# Substitutions in a minibinder against an ArsR family regulator

The surface this binder covers is made of helices and neighboring loops, with aromatic and aliphatic side chains set among lysines and arginine. It belongs to an ArsR family transcriptional regulator from a Candidatus Aminicenantes bacterium. All structures and changes in binding described here come from computer prediction, with no laboratory measurement.

Target sequence: MSFDDSIKELEKTYETGLYRADRIRKTLSENPRLRKTFAQLLILSCARFGEIHQKVFVSRKTCYSHLYQLMELGLAKQIAVMDLWNKKNLDKEQIIVLRKFKDWTSKMADKQVNYFAAQTHYFLLTELGKNPEIVDWVVKLEKEYKNS

Starting binder, 94 residues: MSLVLQFLDELIESVKNGSSALFIAVMLYGNHKGIARYIRKEATPEEREEIRKRLKKLKKLVKKAAKEQGVEDDPDIKDFFKAIKKLEKVLGEN

A model of the two together, with the target as the first chain:
Amino acid sequence: MSFDDSIKELEKTYETGLYRADRIRKTLSENPRLRKTFAQLLILSCARFGEIHQKVFVSRKTCYSHLYQLMELGLAKQIAVMDLWNKKNLDKEQIIVLRKFKDWTSKMADKQVNYFAAQTHYFLLTELGKNPEIVDWVVKLEKEYKNS
Amino acid sequence: MSLVLQFLDELIESVKNGSSALFIAVMLYGNHKGIARYIRKEATPEEREEIRKRLKKLKKLVKKAAKEQGVEDDPDIKDFFKAIKKLEKVLGEN
């Protein structure tokens, strides 16, 4: 399945899918540091901002910009822990986020109780962002960048 | 009112309003060490009694909600009850 076909298949309208494919190609081709942030989110799979930022060696502001660019492109999304507060049923991604939050908070030995209004967000790749054709294309770009 | 009591009241209200038992369980589990620390180092005898009452109520509500939602055997629910048991033990230390 080609890169364009993968995007078309994931979008409900043909026009939207073609526009998104062009935007993804341009944005990732032009931004090697953005590609590093994408790769780190792929490796981490589900991560708080701080976990991503620690791995990418760009300013905090730049890392946020990268994550929001990936979200605008449809490659990433965020899930706020507080948004789960009022949901009766949790989907698979929401459960993954909840268990990451459980693991993180349970390891804080001397923390004060202050998480009842938690503002924690987790970033994940979408199905499009995890698509092997897109991942392989990014790897090819990284090889070409380093060899140029 | 202490942040611990406020936190427990929010969990109780949330489970009464039909929130996911898994979410409530994870929120308690993630904070149970902080609650234990507060009990040992900061809570007055009156606060300890108020915490004990809220934990008993929360335990009952989560047990009911987990059964109704079909998640009573989930590891997160089991961890919740382990955390409750630990906090009840800490409340019994004097």

Each design alters the binder and is compared with the baseline, the best design so far.

## Design 1: serine 20 to glycine

The binder's loop residue Ser20 forms a backbone-to-backbone hydrogen bond with target Lys87 and rests against target Leu90. With glycine, the design ranks about level, so serine stays. Gly20 only grazes the target, and binder Met27 loses contact with target Trp85, apparently at little cost.

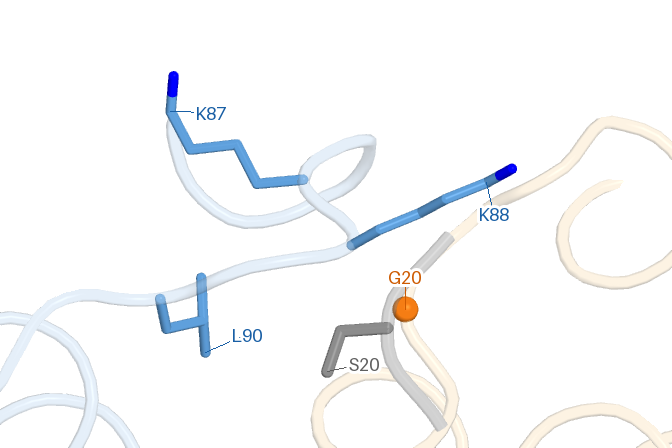
Serine 20 to glycine near target Lys87, Lys88 and Leu90, with the old side chain gray, the new orange and target residues blue. Here and below, any dashes link polar atoms that lie close in one sampled model; a bond that most other predictions lack is treated as absent in the text.

## Design 2: leucine 11 to alanine

Leu11, in the binder's first helix, lies against target Trp85. Alanine is predicted to destabilize the complex and is dropped. Its methyl group hardly reaches the ring, so the likely cost is lost hydrophobic packing.

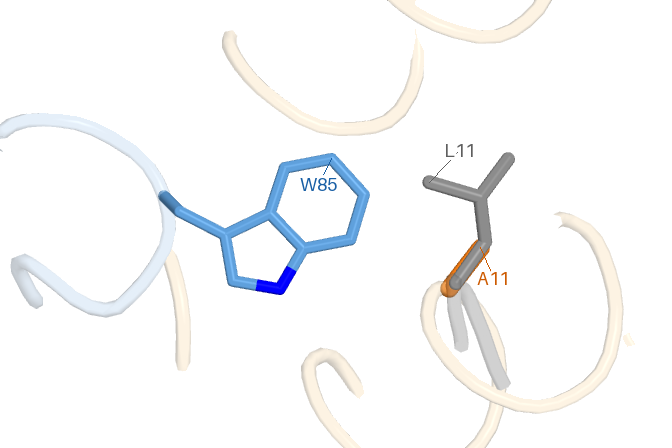
Leucine 11 to alanine beside target Trp85.

## Design 3: leucine 11 to valine, phenylalanine 23 to isoleucine, valine 26 to glutamate

Alongside the Leu11 contact, the binder's second helix sets Phe23 against target Leu84, Trp85 and Leu98, and Val26 against target Leu98 and Lys102. This design ranks far lower and is discarded. No reliable bound arrangement emerges. Shrinking two hydrophobic residues and putting a charge beside a leucine could each hurt, but their effects cannot be separated.

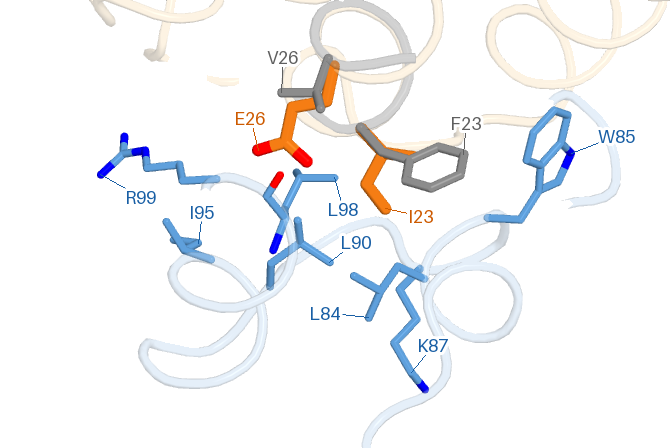
Phenylalanine 23 to isoleucine and valine 26 to glutamate, overlaid on the baseline's pose near target Leu84, Trp85, Leu98 and Arg99.

## Design 4: glutamate 10 to arginine

Glu10, in the binder's first helix, also leans on target Trp85. Arginine is predicted to stabilize the complex and joins the baseline. It touches the same residue, so the contacts alone do not explain the gain. One possibility is that its positive guanidinium group suits the electron-rich ring better than a carboxylate does.

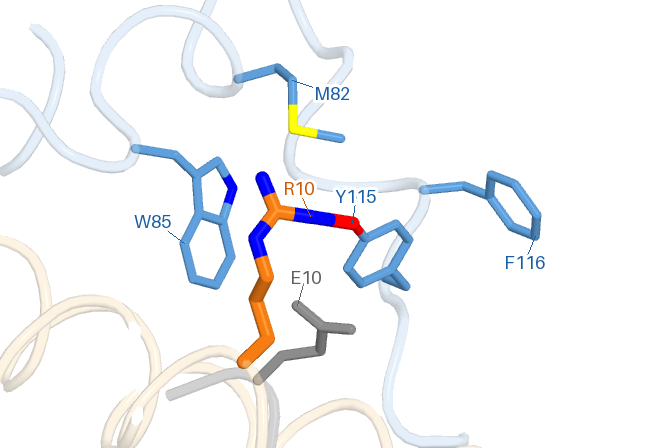
Glutamate 10 to arginine near target Met82, Trp85, Tyr115 and Phe116.

## Design 5: phenylalanine 23 to tryptophan, glutamate 42 to arginine, aspartate 79 to tyrosine

Binder Phe23 sits in the hydrophobic patch around target Trp85, while Glu42 has no consistent partner on the target. Asp79, in the binder's fourth helix, forms a salt bridge with target Lys102. The combination ranks much lower, leaving the baseline unchanged. Its placement on the target is uncertain. Crowding by tryptophan and loss of the salt bridge are both plausible causes.

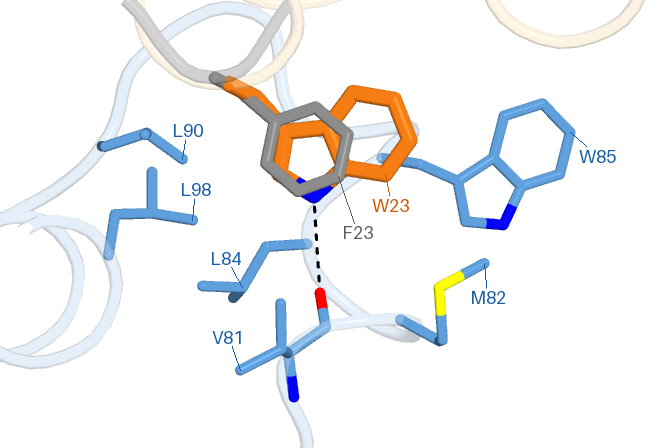
Phenylalanine 23 to tryptophan among target Val81, Leu84, Trp85 and Leu98.

## Design 6: asparagine 17 to alanine

Asn17, in the binder's first helix, just brushes target Asn86 and Lys88. The ranking scarcely moves, and asparagine is retained. Ala17 still skims Lys88, while hydrogen bonds vanish from binder Ser19 to target Asn86 and from binder Lys33 to the target's Ser106 backbone. These polar contacts seem to contribute little.

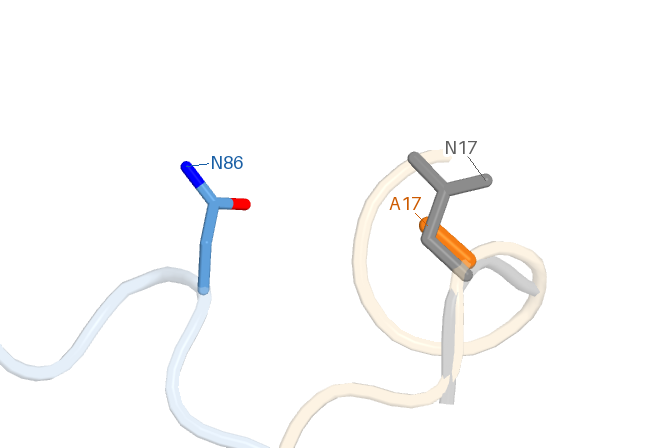
Asparagine 17 to alanine beside target Asn86.

## Design 7: valine 4 to alanine, lysine 33 to arginine, aspartate 79 to arginine

On the binder, Val4 grazes target Val113, Lys33 hydrogen-bonds to the target's Ser106 backbone, and Asp79 pairs with target Lys102. Together the substitutions are predicted to destabilize the complex greatly, and none is kept. No dependable pose remains. Arg79 would face a like charge, which makes it a suspect, though the other changes may contribute.

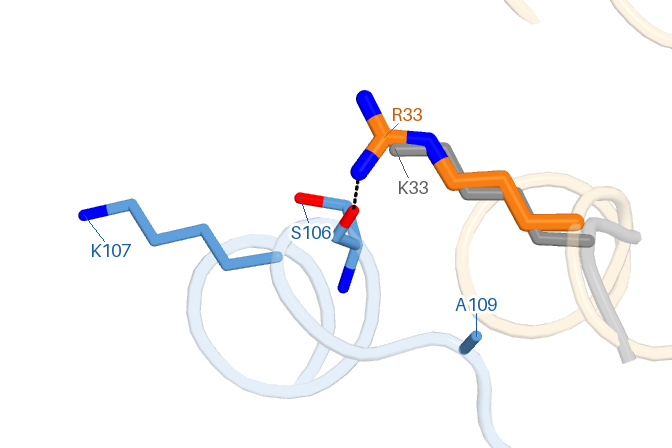
Lysine 33 to arginine near target Ser106, Lys107 and Ala109.

## Design 8: aspartate 79 to asparagine

Binder Asp79 both packs against target Lys102 and balances its charge. With asparagine, the design ranks far lower, so aspartate stays. Again the binder has no well-defined placement. Because asparagine keeps nearly the same shape, the negative charge is probably what matters. Its loss could also account for designs 5 and 7, so those say little about their other substitutions.

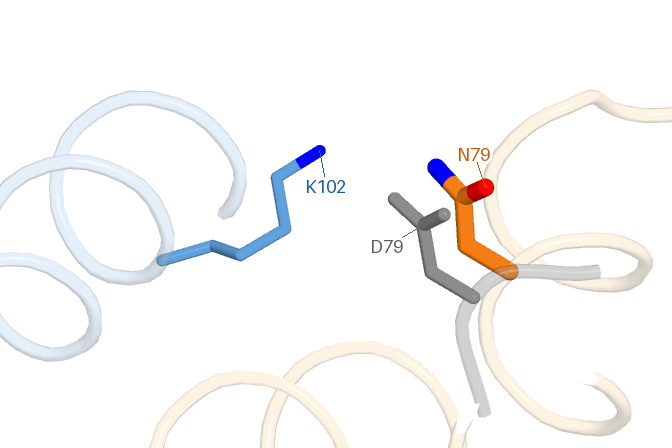
Aspartate 79 to asparagine beside target Lys102.

## Design 9: tyrosine 29 to proline

Tyr29, in the binder's second helix, lies against target Lys102 and Ser106. A large predicted destabilization follows, and proline is rejected. Pro29 makes no lasting target contact, although binder Asn31 now meets target Asn114. Proline cannot donate a backbone hydrogen bond, so it may distort this interface helix as well as removing the ring's packing.

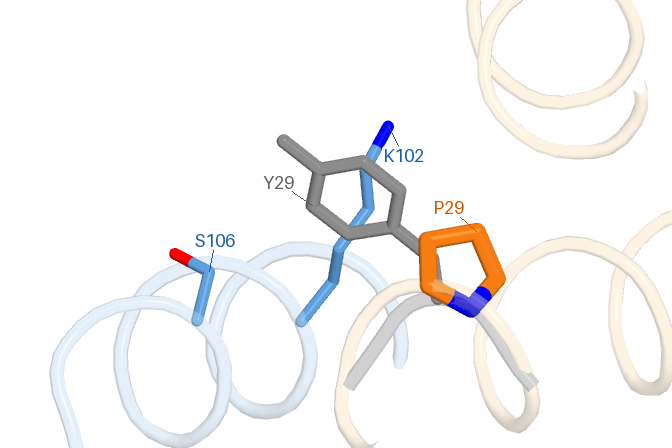
Tyrosine 29 to proline near target Lys102 and Ser106.

## Design 10: glycine 30 to valine

Gly30, next along that helix, makes only glancing contact with target Thr105 and Ser106. The valine design ranks higher and becomes the baseline. Val30 nestles against target Phe101, Lys102 and Thr105, probably filling space that glycine leaves empty. Nearby contacts shift: binder Arg37 reaches target Lys111, binder Met27 leaves target Phe101, and binder Tyr29 and Lys33 lose their contacts with target Ser106.

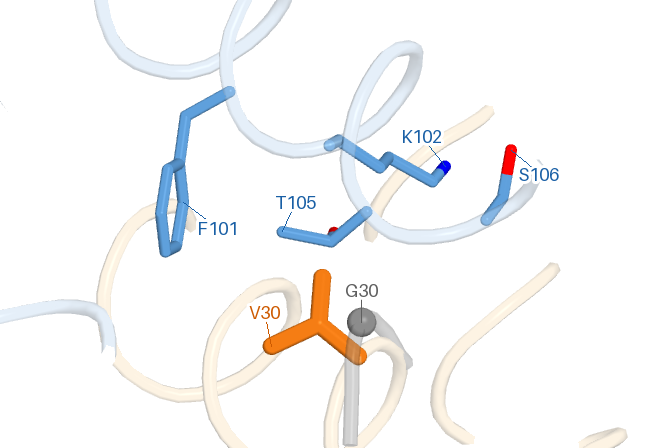
Glycine 30 to valine near target Phe101, Lys102, Thr105 and Ser106.

## Design 11: proline 75 to isoleucine

Pro75, in the binder's fourth helix, sits at the fringe of target Lys102. Predicted stability is essentially unchanged, and proline remains. Isoleucine is equally peripheral, so its hydrophobic side chain probably finds little to cover.

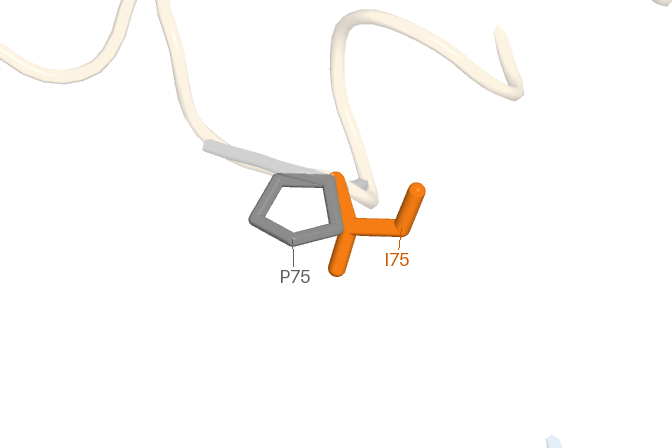
Proline 75 to isoleucine, with no target residue close enough to draw.

## Design 12: arginine 10 to isoleucine, leucine 22 to glutamate, aspartate 74 to isoleucine

Binder Arg10 rests on target Trp85, and Leu22 skims target Ile95, Leu98 and Arg99. The binder's loop residue Asp74 forms a salt bridge with that arginine. This design ranks lower and is set aside. Ile10 packs against target Trp85 and Tyr115, and Glu22 takes over the bridge to Arg99, which Ile74 hardly touches. The replacements apparently fail to compensate, but no single substitution can be blamed.

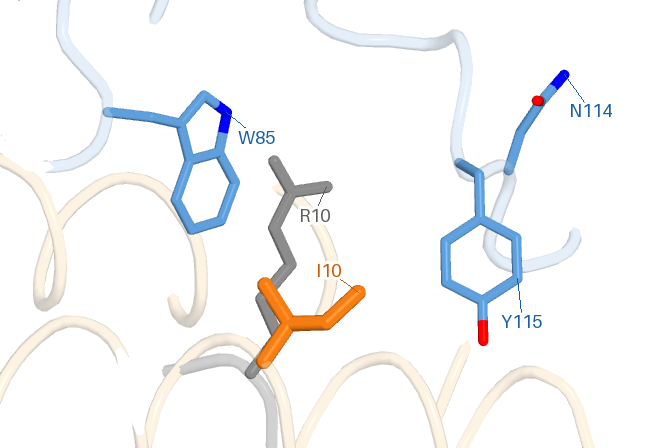
Arginine 10 to isoleucine near target Trp85, Asn114 and Tyr115.

## Design 13: serine 19 to glutamine, isoleucine 24 to leucine, asparagine 31 to phenylalanine

The binder's loop residue Ser19 hydrogen-bonds to target Asn86. In its second helix, Ile24 has no regular target contact, while Asn31 touches target Val113 and hydrogen-bonds to the target's Asn114 backbone. The trio is predicted to stabilize the complex, and all three enter the baseline.

Gln19 and Phe31 keep the packing but lose those hydrogen bonds, and Leu24 reaches target Trp85. Binder Phe23 adds target Val81, binder Met27 regains target Phe101, and binder Val30 leaves target Lys102. Broader hydrophobic packing may explain the gain, which belongs to the group as a whole.

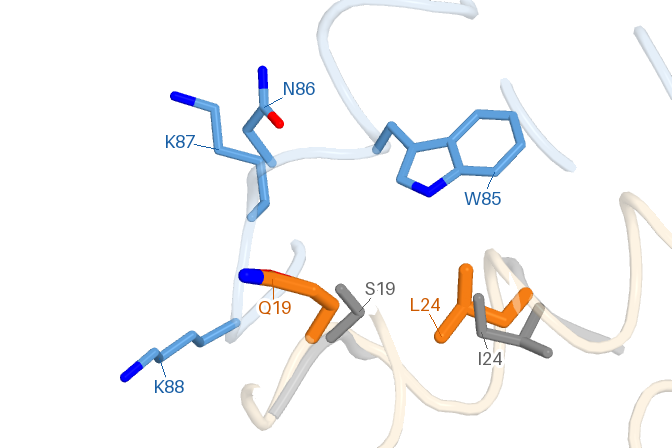
Serine 19 to glutamine and isoleucine 24 to leucine near target Trp85, Asn86, Lys87 and Lys88.

## Design 14: arginine 10 to glutamate, serine 14 to glycine, valine 30 to glycine

Binder Arg10 packs against target Trp85, Ser14 hydrogen-bonds to it, and Val30 meets target Phe101 and Thr105. The design falls far below the baseline in rank and is not kept. Glu10 and Gly30 only graze the target, and Gly14 has no stable contact. Binder Phe7 and Met27 also slip off Trp85, though binder Gln19 moves onto it. Undoing two favorable substitutions probably contributes, leaving the role of Ser14 unresolved.

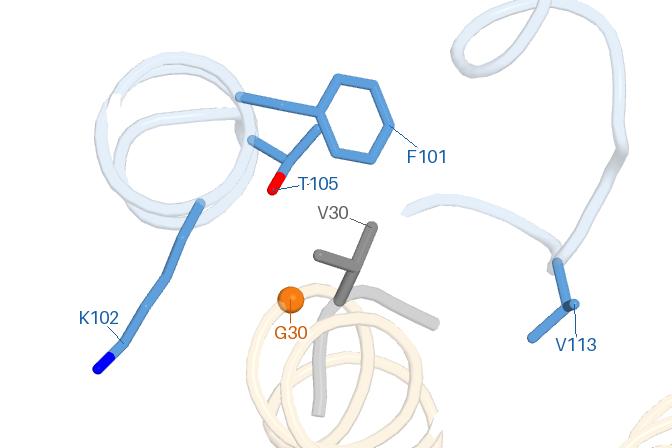
Valine 30 to glycine near target Phe101, Lys102, Thr105 and Val113.

## Design 15: leucine 24 to aspartate

Binder Leu24 lies against target Trp85. Aspartate is predicted to destabilize the complex, so leucine stays. Asp24 loses that contact, while binder Lys33 picks up target Asp110. A short, charged side chain probably suits this hydrophobic setting poorly.

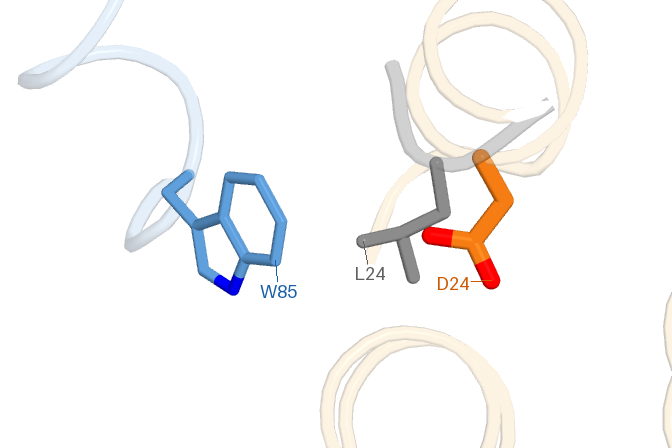
Leucine 24 to aspartate beside target Trp85.

## What the predictions favor

Design 13 is the best overall, ranking far above the start with a confidently predicted interface. It carries Arg10, Gln19, Leu24, Val30 and Phe31.

Final sequence: MSLVLQFLDRLIESVKNGQSALFLAVMLYVFHKGIARYIRKEATPEEREEIRKRLKKLKKLVKKAAKEQGVEDDPDIKDFFKAIKKLEKVLGEN

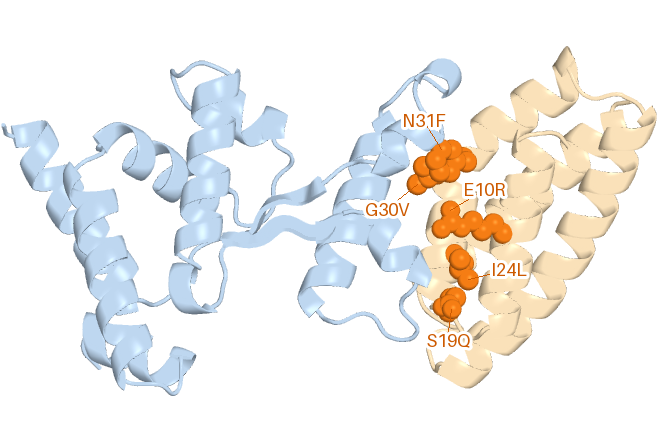
The final complex, with the target pale blue, the binder pale orange and side chains that differ from the start as orange spheres.

The predictions favor surrounding target Trp85. The binder does this with hydrophobic Phe7, Leu11, Phe23, Leu24 and Met27, a hydrogen bond from Ser14, and arginine in preference to glutamate at position 10. Along the target's helical face, binder Val26 covers Leu98, Tyr29 rests on Lys102, and a compact hydrophobic residue at position 30 fits against Phe101 and Thr105.

They also favor acidic partners for target Arg99 and Lys102, supplied by binder Asp74, Asp76 and Asp79, with the clearest evidence for Asp79. Binder positions 17, 20 and 75 tolerate the substitutions tried. The changes to avoid in the binder are removing the negative charge at 79, trimming Leu11 to alanine, placing aspartate at 24 and putting proline into the helix at 29.